The target is a response regulator receiver domain-containing protein.

Target sequence: MDKKLLIAIVDDDLIFQFIAERLIESINSEHQTIIFSDGKEAIDFIDSNRNEIDTLPDIIFLDINMPVMNGWQFLNKYIEIKSKIEKEITIYIVSSSKNPDDFIKAENINEVTDYIVKPINREKYTSILDSFCK

Starting nanobody, numbered sequentially along the chain: DVQLVESGGGLVQPGGSLRLSCAASGFASSIRHMGWFRQAPGKEREFIGAIEVSSGITWYAYSEKGRFTISRDNSKNTLYLQMNSLRPEDTAVYYCAAKVRWGNTPAYRPYWGQGTLVTVSS

A model of the two together, with the target as the first chain:
């Protein structure tokens, strides 16, 4: 039985948002995608729905460079509220940055599963999504 | 929900022009962005251009080199793609896309049309 996933794209890049959703749908059309254009909107959504297992995402693909609240600021806030969230959420950083300091910073955050440099190809999405479908 | 229906595709000779339409229905007032993408046989879907609905600001992929123009008729909730100086490499299925606010939340959901085929025959 395939698990239906809710995937959040937290990224201000319109092109990335649409292409990511298209690729995810092409892998499994039962998955749903939601989009946030900054970290503030994303964290407020998660905090407001902390008890709503079916409303919270299973996976977050998190950009670093965003207006209002960047990806690092999102992670700081997420860590503060994580214990109150009634769902395990898997977080991947997805960024165009190849800066070694960003890789090191991500490695030091336990809540981040992996740092992926854009563009994400179909094979990488498939690998990630298949790990949840058992 | 939002439904997007493309039209205006067809057969056109190289150097010709074609105007594509994308009619939006459903919760069309919640649309924040609309755009055009295309997918040639055996290729990945690629961005053509987009418009921010509230401001009317447009932007385009560099590869279009001024041949394509996006416009929108707010009264009909219809997005247009004017394509000029068409080339055989423009042969593709052309897709309309929209980013739509999800209820009263800060989240958006993306929607795609079914596509319309454009064939540029030599």
């Amino acid at each position: 039985m395939d698990k239906k996933l809710l995937i959040a794209i937290v990224d201000d890049d319109l092109i990335f948002q649409f292409i990511a959703e298209r690729l995810i749908e092409s892998i499994n059309s039962e998955h749903q995608t939601i989009i946030f254009s900054d970290g503030k909107e994303a964290i407020d959504f998660i905090d407001s729905n902390r008890n709503e297992i079916d409303t919270l995402p299973d996976i977050i693909f998190l950009d670093i460079n965003m207006p209002v609240m960047n990806g690092w600021q999102f992670l700081n806030k997420y860590i503060e509220i994580k214990s109150k969230i009634e769902k395990e959420i898997t977080i991947y950083i997805v960024s165009s940055s190849k800066n070694p300091d960003d890789f090191i910073k991500a490695e030091n955050i336990n809540e981040v599963t992996d740092y992926i440099v854009k563009p994400i190809n179909r094979e990488k999405y498939t690998s990630i999504l298949d790990s949840f479908c058992k | 929900d939002v439904q997007l229906v493309e039209s205006g595709g067809g057969l056109v000779q190289p150097g010709g022009s074609l105007r594509l339409s994308c009619a939006a229905s459903g919760f069309a007032s919640s649309i924040r962005h609309m755009g055009w993408f295309r997918q040639a046989p055996g290729k990945e879907r690629e961005f053509i251009g987009a418009i921010e609905v509230s401001s009317g600001i447009t932007w385009y992929a560099y590869s279009e080199k001024g041949r394509f123009t996006i416009s929108r008729d707010n009264s009909k909730n219809t997005l247009y793609l004017q394509m000029n100086s068409l080339r055989p490499e423009d042969t593709a299925v052309y897709y309309c896309a929209a980013k739509v606010r999800w209820g009263n939340t800060p989240a958006y959901r993306p929607y795609w049309g079914q596509g319309t085929l454009v064939t540029v025959s030599s």

All the structures and binding outcomes below come from computation, and none has been measured.

What does Arg32Ser do in the binder's CDR1 loop?

Prediction: It is strongly beneficial, and this candidate becomes the running best. Neither arginine nor serine keeps a steady contact with the target, so the contacts do not explain why a small, uncharged side chain does so much better here.

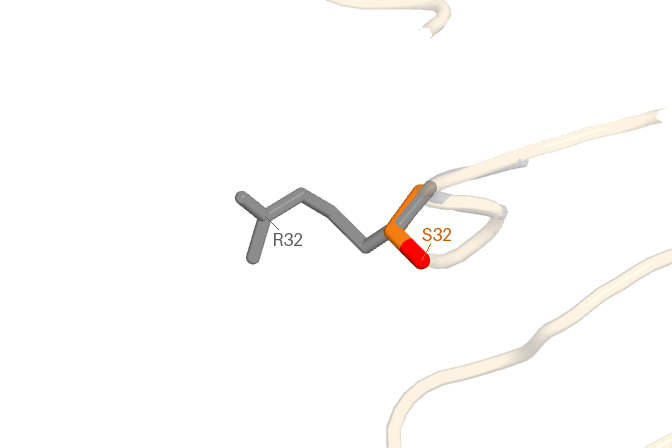
Arg32Ser, with the old side chain in gray and the new one in orange; target residues, blue in the close-ups, are too distant to appear here. The close-ups each come from a single predicted structure, whose polar contacts are dashed; a bond that most other predictions lack is treated as absent in the text.

How does Pro110Ser, in CDR3, affect the design?

Prediction: The mutation is highly deleterious. Proline rests against the target's Phe18, Glu21 and Ile35, whereas the serine candidate cannot be placed on the target with confidence. A small polar side chain is probably poor cover for this largely greasy patch between helix and strand.

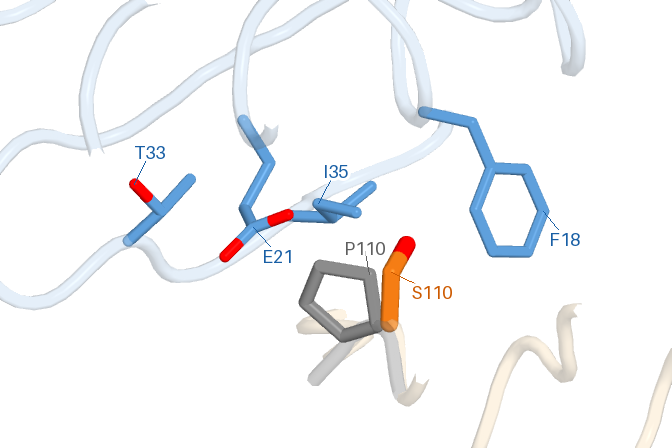
Pro110Ser laid onto the earlier design's pose, with target residues Phe18, Glu21, Thr33 and Ile35.

What about Tyr108Ile, in the same loop?

Prediction: This is very harmful. Tyr108 makes a backbone-to-backbone hydrogen bond with the target's Ile35, and with isoleucine no reliable binding arrangement emerges. Isoleucine has the same backbone groups, so that bond alone does not explain the result. The aromatic ring may help hold the loop in shape.

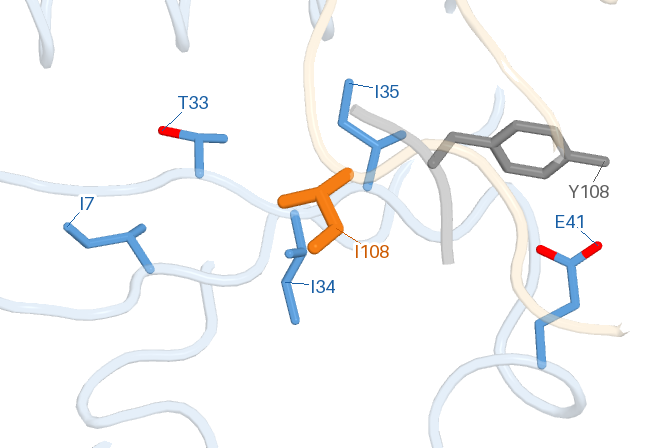
Tyr108Ile superimposed on the earlier design's pose, near target residues Ile7, Thr33, Ile34, Ile35 and Glu41.

What happens when Arg109Leu removes a charge from CDR3?

Prediction: The effect is strongly deleterious. Arginine lies against the target's Ile34, and although leucine might seem a natural partner for it, the modelled complex becomes uncertain. This position may prefer a long, flexible chain with a charged tip.

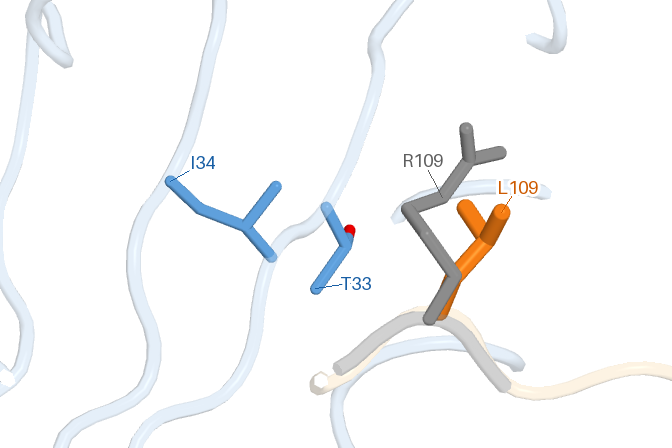
Arg109Leu laid onto the earlier design's pose, beside the target's Thr33 and Ile34.

How does Ala97Trp fare at the base of CDR3?

Prediction: It is very harmful. Alanine's methyl group meets the target's Phe18, and with tryptophan the binder finds no convincing position. A likely reason is that the much larger side chain has too little room.

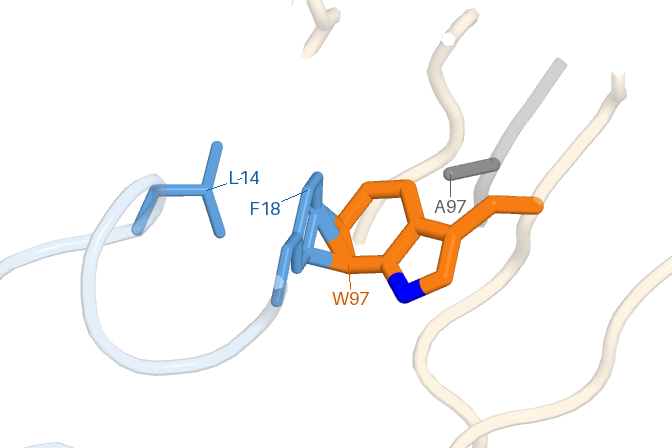
Ala97Trp with the target's Leu14 and Phe18.

What comes of putting an aromatic ring into CDR3 with Pro110Tyr?

Prediction: The mutation is strongly deleterious. Tyrosine keeps proline's contacts with the target's Phe18, Glu21 and Ile35, and it also touches and hydrogen-bonds to Gln17. Elsewhere, however, binder Phe37 loses target Ile19, and binder Lys99 loses target Leu14 and Phe18. The bulky ring seems to gain its local contacts at the expense of the surrounding fit.

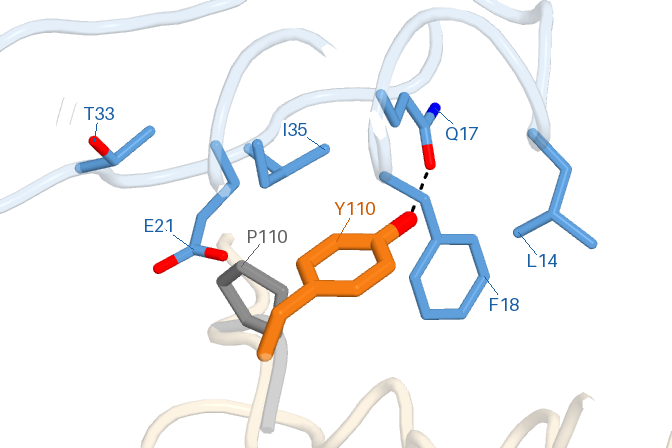
Pro110Tyr among target residues Leu14, Gln17, Phe18, Glu21, Thr33 and Ile35.

What does His33Phe + Ala98Ile do across CDR1 and CDR3?

Prediction: The pair is harmful. Phenylalanine sits against the target's Leu14 as histidine does, and binder position 98 still only grazes target Phe18. Binder Arg45 gains contact with target Ile19 and binder Ala107 with target Ile34, but binder Lys99 loses its hydrogen bond to target Ser37. That loss may outweigh the added packing, though neither mutation can be blamed individually.

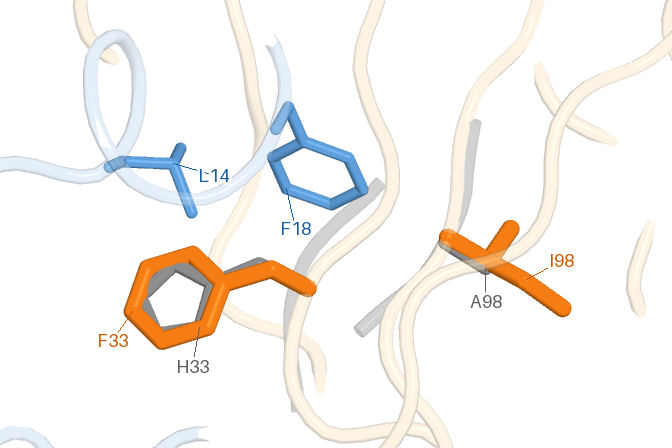
His33Phe + Ala98Ile with the target's Leu14 and Phe18.

How does the middle of CDR3 respond to Pro106Trp?

Prediction: The change is deleterious. Proline touches the target's Glu41 and Phe45, while tryptophan keeps Glu41 and trades Phe45 for Asp44. Binder Arg109 also comes away from target Ile34. Exchanging an aromatic neighbor for an acidic one is probably a poor bargain for a large hydrophobic ring.

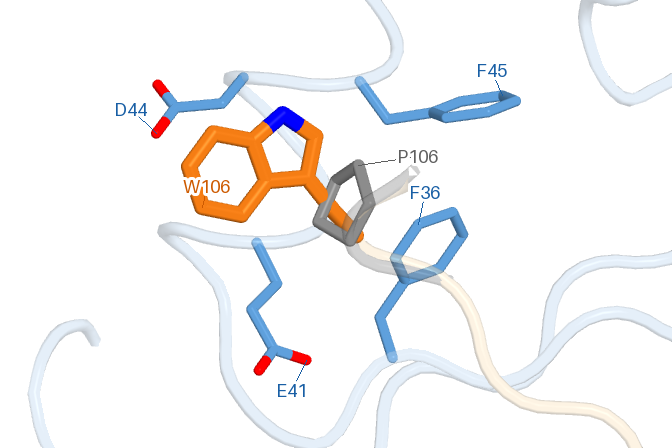
Pro106Trp alongside target residues Phe36, Glu41, Asp44 and Phe45.

Where does Tyr108Leu leave the design?

Prediction: It is highly deleterious. The running best pairs its backbone here with the target's Ile35, but the leucine candidate has no dependable placement. Since isoleucine behaves similarly, hydrophobic character alone appears insufficient at this CDR3 position.

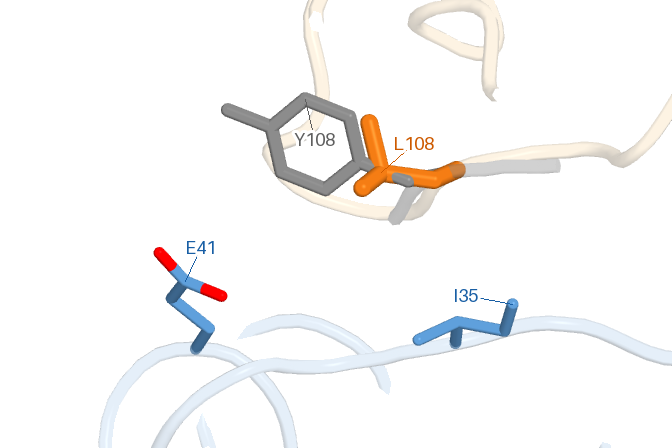
Tyr108Leu with the target's Ile35 and Glu41.

What is the effect of Ala97Trp + Tyr108Phe, both in CDR3?

Prediction: Together they are very harmful. The original residues meet the target's Phe18 and Ile35, respectively, and the new complex is too uncertain for its contacts to be read. Ala97Trp is very harmful by itself, so this candidate says little about phenylalanine at 108.

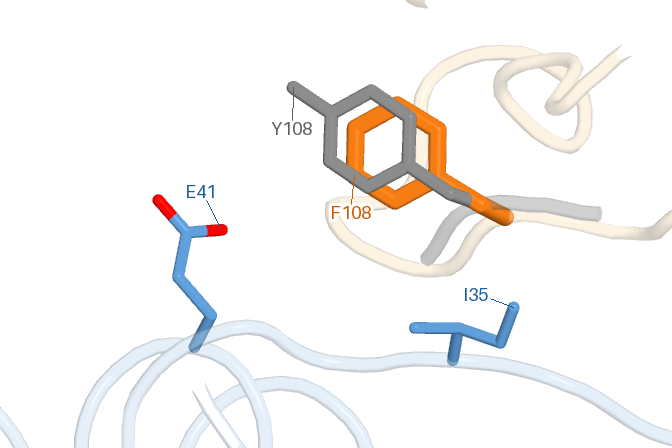
The Tyr108Phe mutation of this pair, near target residues Ile35 and Glu41.

What follows from Ile57Arg + Arg109Lys, in CDR2 and CDR3?

Prediction: The combination is beneficial, and both mutations join Arg32Ser in the running best. Binder position 57 has no lasting contact with the target before or after. Lysine at 109 lies against target Ile34 as arginine does, preserving a long chain with a positive tip. These unchanged contacts do not reveal why the pair helps or which mutation is responsible.

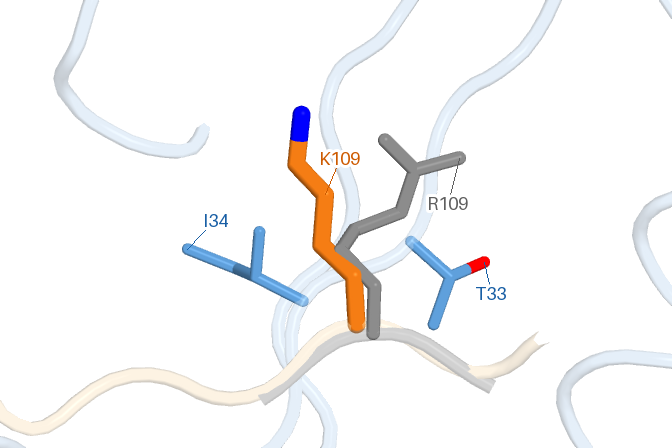
The Arg109Lys mutation of this pair, beside the target's Thr33 and Ile34.

How does CDR3 take Ala98Phe + Pro110Arg?

Prediction: This pair is strongly deleterious. In the running best, Ala98 just brushes the target's Phe18, and Pro110 nestles against target Phe18, Glu21 and Ile35. With both enlarged, no trustworthy complex emerges. Crowding at either site could be responsible, as could a charge beside the hydrophobic patch.

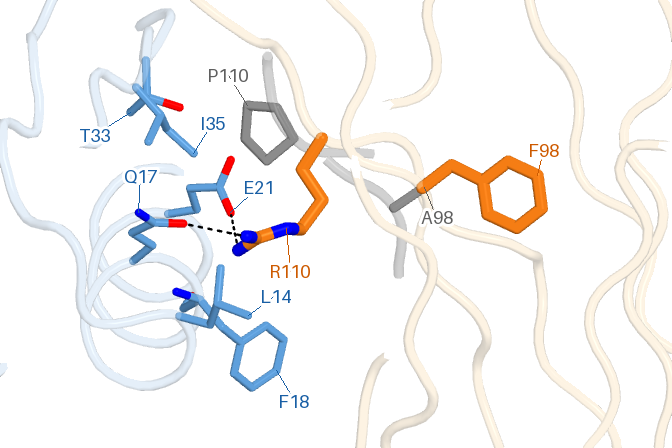
Ala98Phe + Pro110Arg with target residues including Gln17, Phe18, Glu21 and Ile35.

What if Tyr108Arg adds a positive charge to CDR3?

Prediction: The mutation is very harmful. The binder's position becomes uncertain, and with it the backbone hydrogen bond to target Ile35. Although the target's acidic Glu41 is nearby, a flexible, charged chain apparently cannot stand in for the ring.

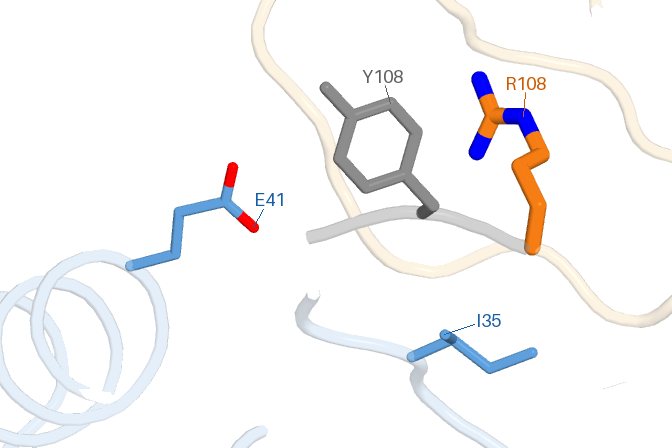
Tyr108Arg near the target's Ile35 and Glu41.

What happens when Ala107Gly + Tyr108Ser trims adjacent CDR3 side chains?

Prediction: The result is highly deleterious. Ala107 touches the target's Phe36 and Phe45, and Tyr108 pairs with the backbone of target Ile35, whereas the trimmed candidate settles into no clear arrangement. Lost packing and a floppier loop are plausible causes, but the two mutations cannot be separated.

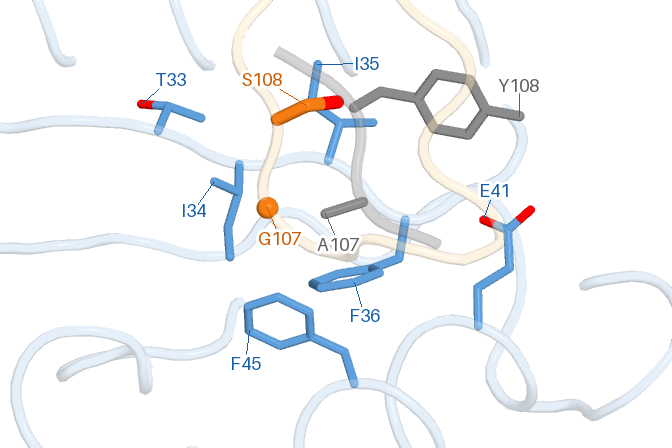
Ala107Gly + Tyr108Ser laid onto the earlier design's pose, with target residues including Ile35, Phe36, Glu41 and Phe45.

How does Pro110Ile, in CDR3, compare with the running best?

Prediction: It is helpful and is carried forward. Isoleucine retains the contacts with the target's Phe18, Glu21 and Ile35 and also reaches Gln17, although binder Lys99 no longer touches target Phe18. Set beside serine and tyrosine, it suggests that this patch suits a medium-sized, nonpolar side chain.

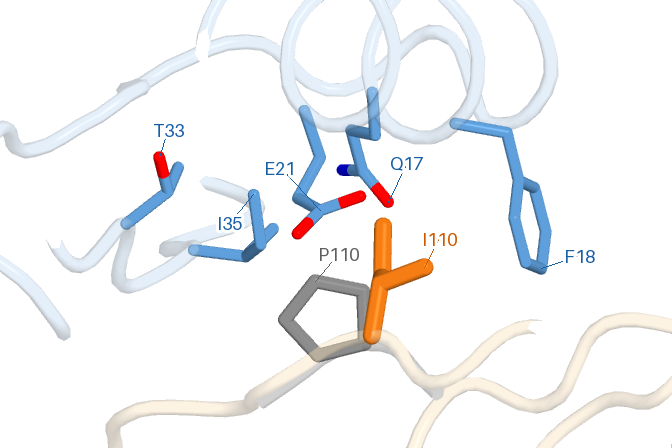
Pro110Ile among target residues Gln17, Phe18, Glu21, Thr33 and Ile35.

What does His33Asn + Pro106Ser change in CDR1 and CDR3?

Prediction: The pair is about neutral, and the running best stays as it is. Asparagine maintains histidine's contact with the target's Leu14. Serine gives up proline's contact with target Phe45 but stays against Glu41 and hydrogen-bonds to its backbone. The new bond may offset the lost packing.

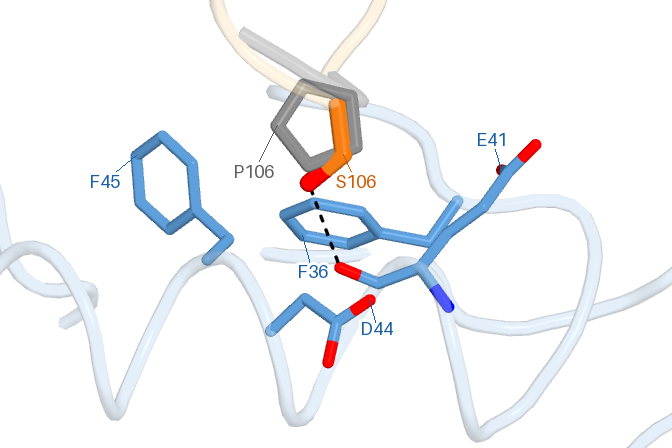
The Pro106Ser mutation of this pair, with the target's Phe36, Glu41, Asp44 and Phe45.

How does His33Asn + Tyr108Phe fare in those same loops?

Prediction: It is essentially harmless, but brings no clear gain and is not kept. Binder position 33 still touches target Leu14, and phenylalanine preserves the backbone hydrogen bond with target Ile35. At least in this pairing, tyrosine's hydroxyl looks dispensable when the ring remains.

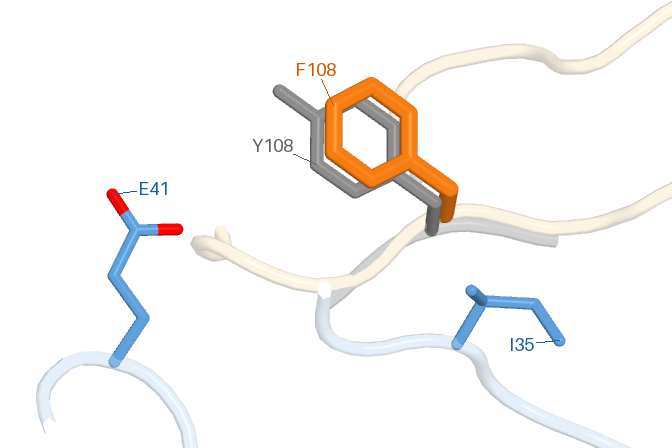
Tyr108Phe, one mutation of this pair, beside target residues Ile35 and Glu41.

The best candidate overall carries Arg32Ser + Ile57Arg + Arg109Lys + Pro110Ile. Together these mutations are predicted to be strongly beneficial relative to the start, and the interface is modelled with confidence.

Final sequence: DVQLVESGGGLVQPGGSLRLSCAASGFASSISHMGWFRQAPGKEREFIGAIEVSSGRTWYAYSEKGRFTISRDNSKNTLYLQMNSLRPEDTAVYYCAAKVRWGNTPAYKIYWGQGTLVTVSS

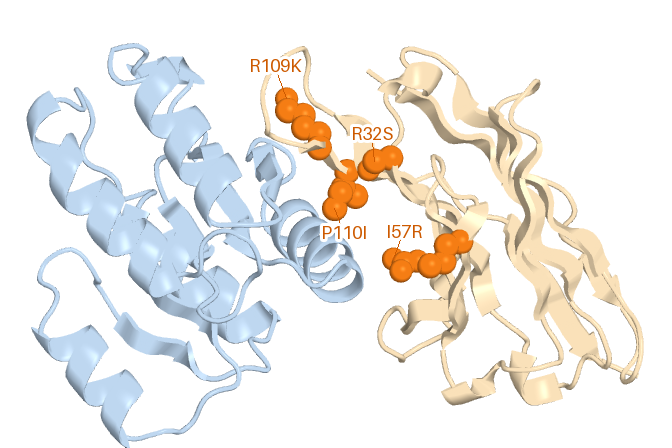
The whole final complex, with the target in pale blue, the binder in pale orange and side chains that differ from the start as orange spheres.

Against this target, the predictions favor a binder that covers a hydrophobic helix face and lays CDR3 along the neighboring strand. On the helix, the binder's His33 and Trp59 meet target Leu14, while its framework aromatics Phe37, Phe47 and Trp112 cover target Ile15, Phe18 and Ile19. Hydrogen bonds run from binder Lys99 to target Gln17 and Ser37, and from binder Trp112 to target Glu21. Further along, the binder's Trp102, Thr105, Pro106 and Ala107 gather around target Phe45.

Within CDR3, the favored pattern is a small residue at 97 facing target Phe18, and an aromatic residue at 108, where the backbone pairs with target Ile35. A long, positive side chain appears to suit 109, beside target Ile34, and a medium-sized nonpolar one suits 110, with isoleucine the best of those tried. Serine is preferred to arginine at binder position 32, for reasons the contacts do not show. Asparagine at 33 and serine at 106 are tolerated together.

The predictions argue against tryptophan at binder positions 97 and 106, nonaromatic residues at 108, leucine at 109, and serine or tyrosine at 110. Larger residues at 98, glycine at 107 and arginine at 110 also look unfavorable, though they appear only in paired mutations. Above all, the predictions favor side chains sized to their site, since a new contact can come at the cost of the surrounding fit.